Client: The target is 60S ribosome subunit biogenesis protein NIP7, and the site mixes exposed hydrophobic side chains with charges of both signs. How does a binder cover the greasy parts while accommodating the charges?

The target sequence is MRQLTEEETKVVFEKLAGYIGRNISFLVDNKELPHVFRLQKDRVYYVPDHVAKLATSVARPNLMSLGICLGKFTKTGKFRLHITSLTVLAKHAKYKIWIKPNGEMPFLYGNHVLKAHVGKMSDDIPEHAGVIVFAMNDVPLGFGVSAKSTSESRNMQPTGIVAFRQADIGEYLRDEDTLFT

The starting minibinder, of 94 residues, is MSKEEELVELLKEYIILLPEGVPVKDENGKEARLQGLERVVVKDGSDEARVKVLPEILGKENEESIRKFFKKKRKIHDEARKLYEELKEERKRQ

Computed backbone of the complex, before any changes:
């Protein structure tokens, strides 16, 4: 595992900021426990600093992947957030959509968020903004990108898409092999 | 409770477990919670390998806490996976 370059850091932080905005400062300067960002192959991990140091000394030949996987660089140098980042994103979410119980299984099957399934949403979501999707009891279910603004979404037909799914917790079942390699 | 409702509840329990992290004690006896332990070992990616390797890194006094975490994680995941596959097969027949 190695440090990110300035260019890699910029790409990752721009993607994170799309969901958590200025709250990225809490990741960089984590007062609860110091963390670092590390690259392993094409995946970026958010790792407790002391554990990262121990892992390099003990498990170096085994290519330890330790910490929260935030996502993966593409072959073109872009960064994709993966479902494994959900716990970090949800803690610091800028924009939120809560879905009704009857919308939970459709979302877990990988479908987009429909107007009919929205229970409540943040008042000021712009079009094409990063959103965190929650159950009505505040359990995070995934994340996506708003299809329309909050005001436009409130006037949408029940079958209209309010947010395009980017990741959901059903991926822990569907894509286990790709998440935990 | 229906299979669908049970699956949703298992996945919610699973996702709540991850941010709590594993309670461990450092070399000074101070308690901390570590997230992302499910990805410590790349070799075969199994929870059994992680339960074996992590006490070597974090201190052997943490072995039981680490083992309990992975046992709970595996139980929830396996139950959810079973329900998911059953529901997937039921949808094909409809």
């Amino acid at each position: 595992m190695r440090q990110l370059t300035e260019e890699e850091t910029k790409v990752v932080f721009e993607k994170l900021a799309g969901y958590i905005g200025r709250n990225i400062s809490f990741l960089v300067d984590n007062k609860e426990l110091p963390h670092v960002f590390r690259l392993q192959k094409d995946r970026v991990y958010y790792v407790p600093d002391h554990v990262a140091k121990l892992a390099t000394s003990v498990a170096r030949p085994n290519l330890m992947s330790l910490g929260i996987c935030l996502g993966k660089f593409t072959k073109t140098g872009k960064f994709r957030l993966h479902i494994t980042s959900l716990t970090v994103l949800a803690k610091h979410a800028k924009y939120k959509i809560w879905i009704k119980p009857n919308g939970e299984m459709p979302f877990l099957y990988g479908n987009h968020v429909l107007k009919a399934h929205v229970g409540k949403m943040s008042d000021d979501i712009p079009e094409h903004a990063g959103v965190i999707v929650f159950a009505m009891n505040d359990v995070p279910l995934g994340f996506g990108v708003s299809a329309k603004s909050t005001s436009e979404s409130r006037n949408m037909q029940p079958t209209g898409i309010v947010a395009f799914r980017q990741a959901d917790i059903g991926e822990y079942l569907r894509d286990e092999d790709t998440l935990f390699t | 409770m229906s299979k669908e409702e049970e699956l949703v509840e298992l996945l919610k329990e699973y996702i709540i477990l991850l941010p709590e992290g594993v309670p461990v004690k450092d070399e000074n006896g101070k308690e901390a919670r570590l997230q992302g332990l499910e990805r410590v070992v790349v070799k075969d990616g199994s929870d059994e390998a992680r339960v074996k390797v992590l006490p070597e890194i974090l201190g052997k006094e943490n072995e039981e806490s680490i083992r309990k975490f992975f046992k709970k994680k595996r139980k929830i995941h396996d139950e959810a996976r079973k329900l998911y596959e059953e529901l997937k097969e039921e949808r094909k027949r409809q």

Consultant: Every structure and binding outcome here is computed, and none is measured. The binder's first helix lies against target Met105, Val139 and Ile169, and its third helix against target Leu173 and Glu176. A binder loop follows target residues 64 to 69, while a strand and the second helix meet target Val51 and Leu54.

Client: Call the best design so far the parent sequence. Does the binder substitution Lys43Arg give the target a stronger partner?

Consultant: No, an equivalent one is predicted. This loop lysine only grazes target Asn62, and arginine keeps the charge but finds no lasting contact. The salt bridge from binder Arg81 to target Glu176 also drops out. Lysine stays.

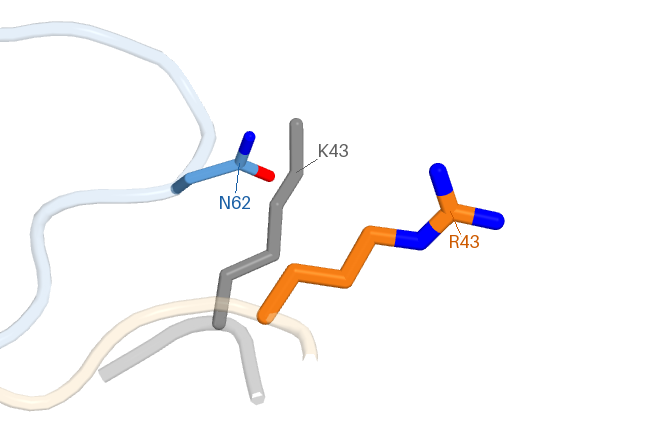
Lys43Arg near target Asn62, with the old side chain gray, the new one orange and the target blue. Each close-up shows one of several predicted models, with close polar atoms joined by dashes; the text follows the consensus of the predictions, so the two can differ.

Client: What does Gly36Gln do to the strength of the complex?

Consultant: Nothing notable in the prediction, so glycine stays. The loop glycine brushes target Gly67 and Ile68, whereas glutamine rests against that isoleucine, to no evident benefit.

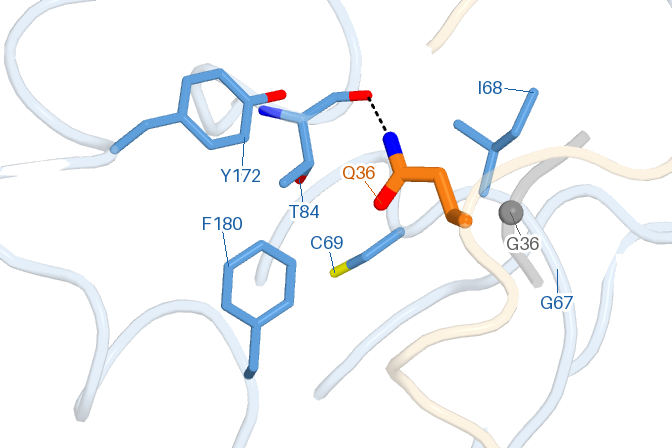
Gly36Gln with target Gly67, Ile68 and Cys69.

Client: Would the Ile15Val variant lose grip on the target?

Consultant: No, its modelled grip stays about the same. In the first helix, isoleucine meets target Leu86 and Ile169, while valine meets target Val139, Pro140 and Ile169. One hydrophobic fit seems to replace another, and isoleucine is retained.

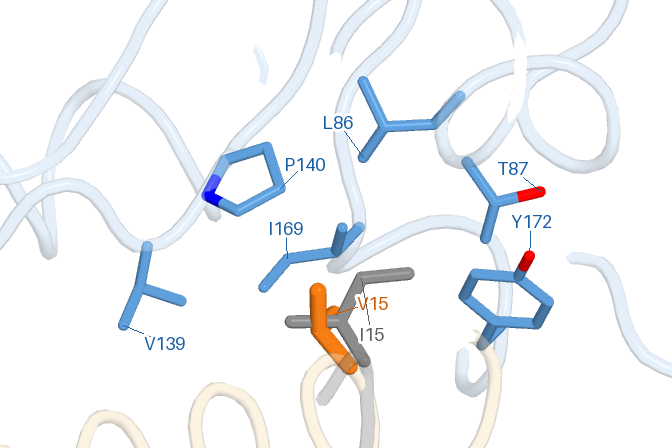
Ile15Val among target Leu86, Val139, Pro140 and Ile169.

Client: Does Ala32Ile/Arg81Lys make a stronger partner than the parent sequence?

Consultant: Yes, a stronger one is predicted, and both substitutions carry forward. In the second strand, isoleucine just reaches target His50, where alanine has no stable contact. In the third helix, lysine keeps arginine's hydrogen bond to the backbone of target Leu173 and adds packing there, but loses the salt bridge to target Glu176. Since they arrive together, neither can take the credit.

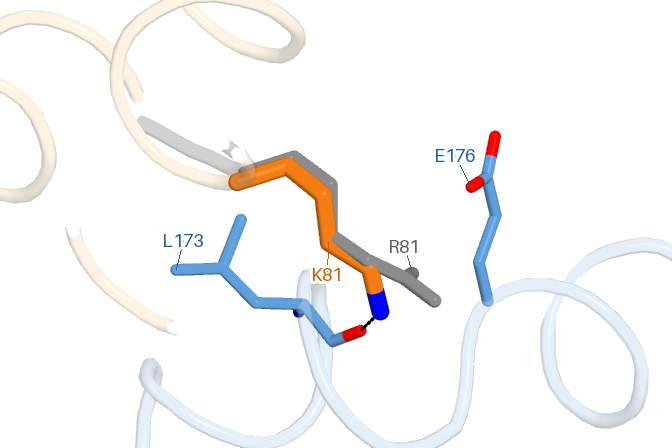
Arg81Lys beside target Leu173 and Glu176.

Client: How does Arg91Glu affect the strength of the complex?

Consultant: Its computed strength hardly changes. Arginine in the third helix lies against target Tyr109, which the shorter glutamate only skims, and binder Ile57 loses touch with target Leu63. The charge reversal appears tolerated but is not adopted.

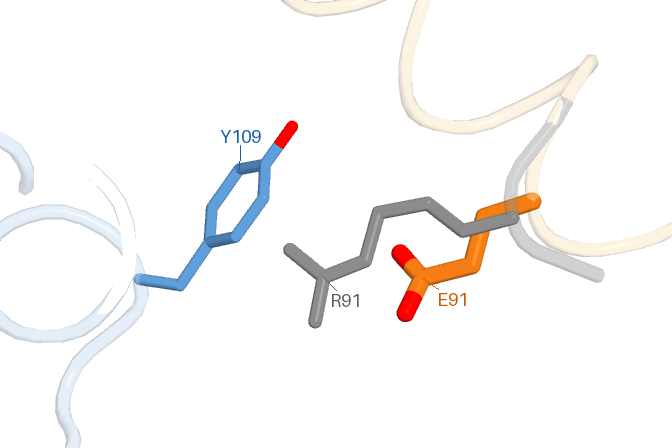
Arg91Glu beside target Tyr109.

Client: Would Glu38Leu loosen the binder's grip?

Consultant: No, the expected grip is similar, so glutamate remains. Leucine turns a glancing contact with target Phe180 into hydrophobic packing. The surrounding loop gains a backbone hydrogen bond to target Gly67 but loses one to target Ser65, so the changes may cancel.

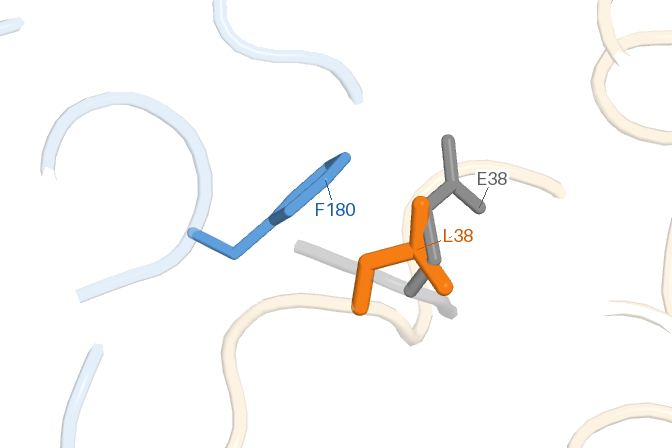
Glu38Leu next to target Phe180.

Client: Does the target get a stronger partner from Lys43Val?

Consultant: No, a weaker one is predicted, and lysine stays. In the current parent sequence, lysine shares a backbone hydrogen bond with target Asn62, which valine merely grazes. Binder contacts with target Ser65, Val139 and Tyr172 are lost too. Arginine is tolerated here without a lasting contact, so the cause may be valine's branching close to the backbone, which could disturb the loop.

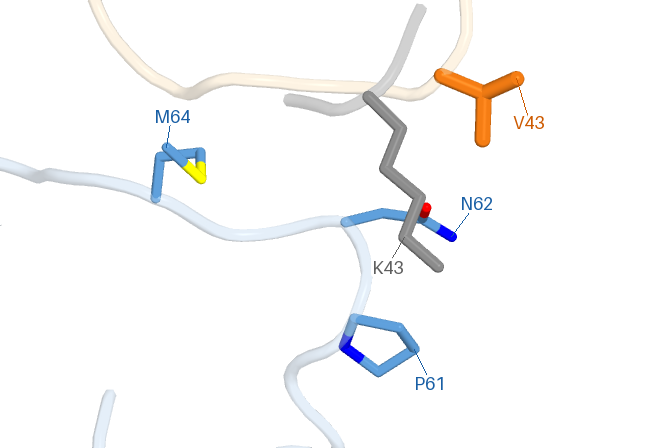
Lys43Val with target Pro61, Asn62 and Met64.

Client: What does Glu56Thr do to binding strength?

Consultant: Nothing notable, as modelled. Both residues, in the second helix, hydrogen-bond to target Arg60 through their own backbone, which may be why the side chain matters little. The parent sequence stands.

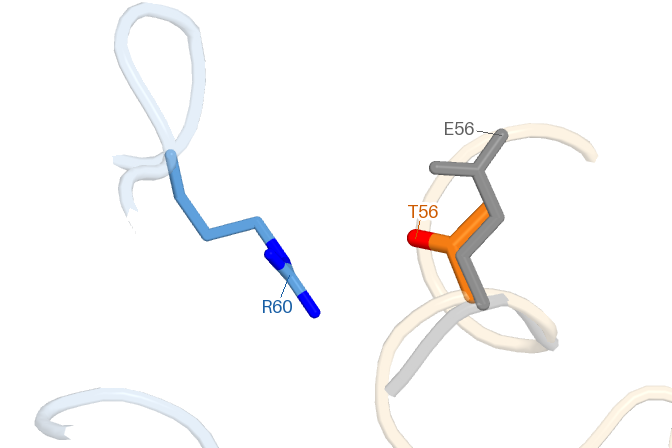
Glu56Thr near target Arg60.

Client: If the Arg39Glu variant were made, would it lose grip?

Consultant: No, its grip is predicted to tighten, and it becomes the parent sequence. The loop arginine lies against target Thr84, Tyr172 and Phe180. Glutamate exchanges the tyrosine contact for target Ile68 and accepts a hydrogen bond from the backbone of target Cys69. Binder Lys81 also gains a salt bridge to target Glu176, though some other contacts lapse. Removing arginine may itself help, since in the starting model it sits near the like charge of target Arg43.

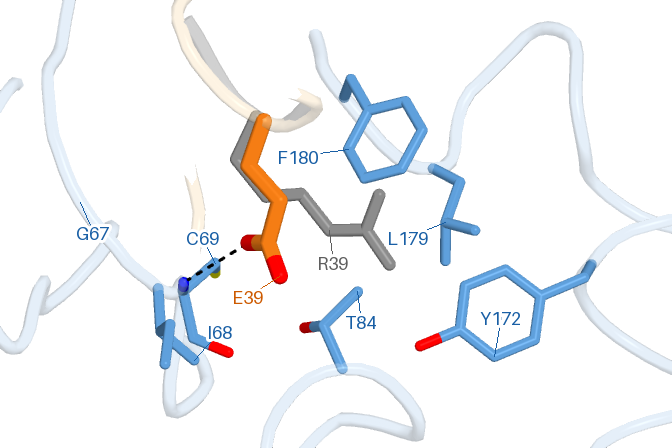
Arg39Glu among target Ile68, Cys69, Thr84, Tyr172 and Phe180.

Client: Is Leu11Pro/Val40Ala a stronger partner for the target?

Consultant: No, a far weaker one in the prediction, and it is dropped. Binder Leu11, in the first helix, nestles against target Ile169 and Leu173, while proline holds neither. In the loop, alanine only brushes target Leu66, where valine fits closely. The binder shifts, and its first helix loses contacts with target Glu104 and Met105. Proline probably distorts the helix, and alanine offers less hydrophobic surface, but their effects cannot be separated.

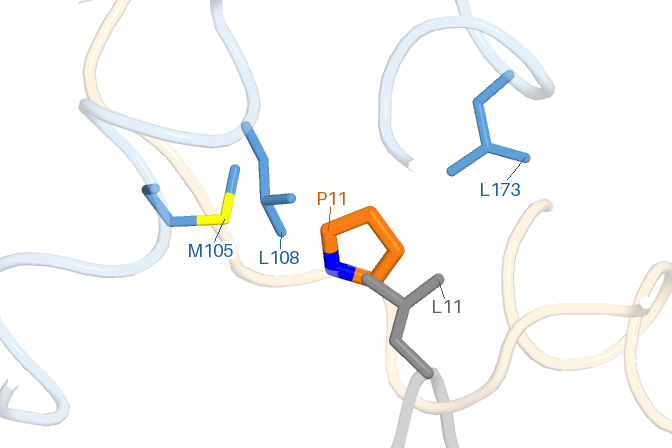
Leu11Pro, with the old binder laid onto the new pose, near target Met105, Leu108 and Leu173.

Client: What happens to the strength of the complex with His77Tyr?

Consultant: Little changes in the prediction, so histidine stays. Both residues hydrogen-bond from the third helix to target Glu176. Tyrosine adds packing against target Leu173 and Glu176 and a hydrogen bond to the backbone of target Tyr172. The contacts do not explain the lack of gain.

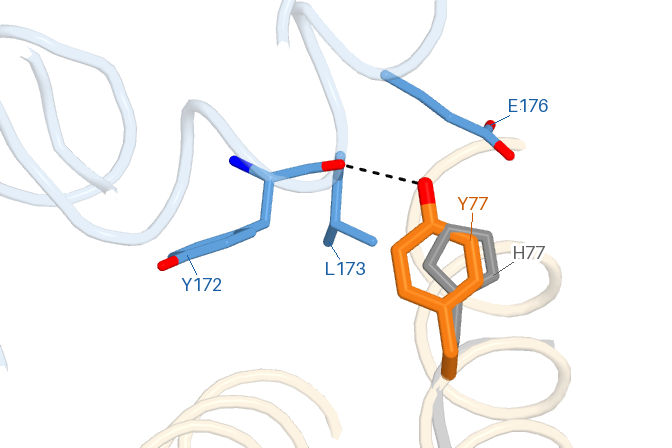
His77Tyr with target Tyr172, Leu173 and Glu176.

Client: Would Glu39Ser cost the binder any grip?

Consultant: No, the computed grip is about the same, and glutamate is kept. Serine still meets target Phe180 but gives up target Ile68, Thr84 and the hydrogen bond to Cys69. That suggests the earlier gain owes more to removing arginine's charge or bulk than to glutamate's particular contacts.

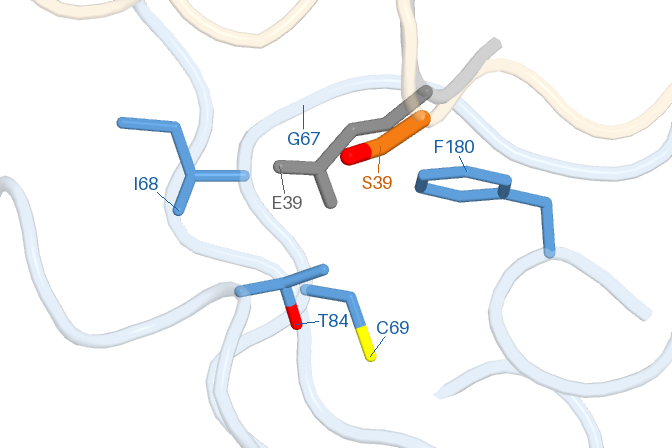
Glu39Ser among target Ile68, Cys69, Thr84 and Phe180.

Client: Does Leu34Pro/Glu56Ser offer the target a stronger partner?

Consultant: No, an equivalent one as modelled, and neither substitution is kept. The second-strand leucine covers target Pro48 and Val51, whereas proline only skims target Leu33 and Pro48. Serine hydrogen-bonds to target Arg60, where glutamate now has no stable contact, and neighbouring binder Ile57 rearranges its packing. A loss at one site may offset a gain at the other.

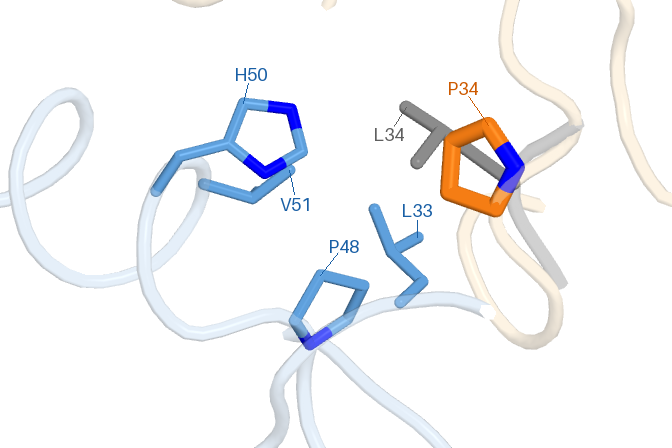
Leu34Pro with target Leu33, Pro48, His50 and Val51.

Client: What does Pro19Met do to the complex?

Consultant: It is predicted to strengthen it, and methionine carries forward. Proline in the first helix touches target Thr87; methionine keeps that contact and also reaches target Pro140. Its long, flexible, nonpolar side chain plausibly covers this patch better, though removing proline might also ease the helix.

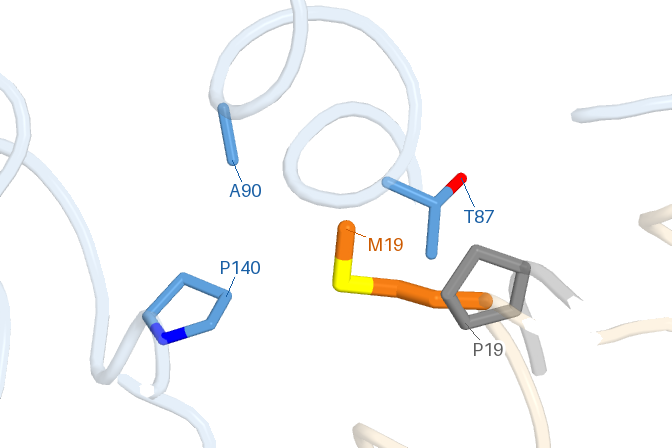
Pro19Met beside target Thr87, Ala90 and Pro140.

Client: Would the Glu27Pro variant lose its hold?

Consultant: No, its expected hold is much the same, so glutamate stays. This loop position goes from no lasting contact to resting on target His50, apparently too peripheral an addition to matter.

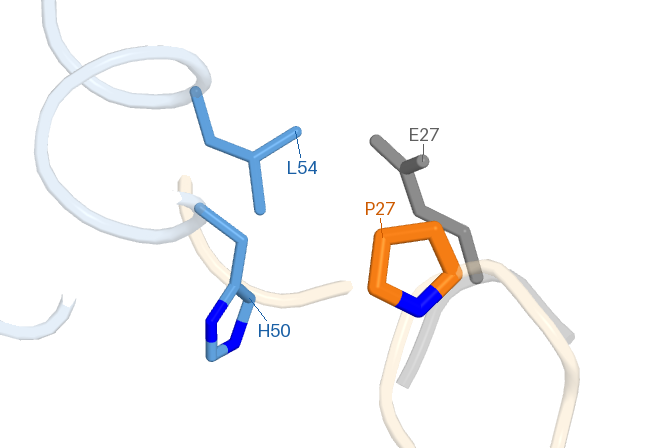
Glu27Pro near target His50 and Leu54.

Client: Which design comes out best overall?

Consultant: The one carrying Pro19Met/Ala32Ile/Arg39Glu/Arg81Lys. It is predicted to bind far better than the start, with a confidently modelled interface.

Its sequence is MSKEEELVELLKEYIILLMEGVPVKDENGKEIRLQGLEEVVVKDGSDEARVKVLPEILGKENEESIRKFFKKKRKIHDEAKKLYEELKEERKRQ

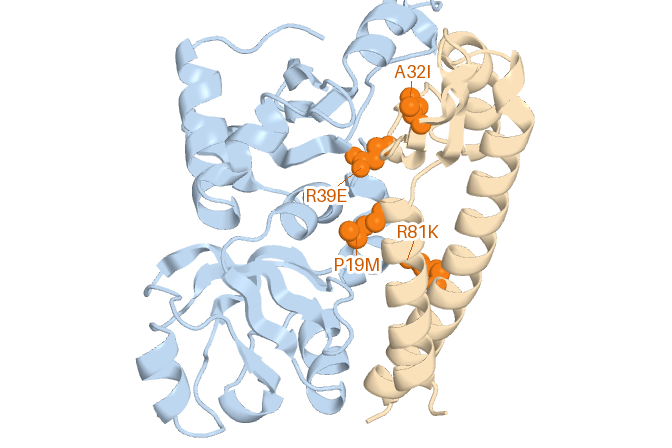
The final complex, with the target pale blue, the binder pale orange and side chains that differ from the start as orange spheres.

Client: So what does this target want from a binder?

Consultant: The predictions favor a first helix with a hydrophobic face. Binder Val8, Leu11 and Ile15 cover target Met105, Leu108, Ile169 and Leu173, while binder Tyr14 and Leu18 meet target Tyr172. Valine also serves at binder position 15, and methionine at 19 extends the face. Binder Lys12 supplies a positive charge for target Glu104.

In the loop, the favored design sets binder Val40 against target Leu66 and pairs the backbone of binder Val41 with target Met64 and Ser65. Binder position 39 does better with glutamate or serine than arginine, and 43 with lysine or arginine than valine. Nonpolar binder Ile57 and Leu58 cover target Leu54 and Val51, and binder Ala80, Lys81 and Tyr84 surround target Leu173. Binder Lys81 and Ile32 are supported only as a pair.

The predictions argue against arginine at binder position 39, valine at 43 and especially proline at 11 combined with alanine at 40. Extra contacts alone, as at binder positions 27, 36, 38 and 77, do not ensure stronger predicted binding.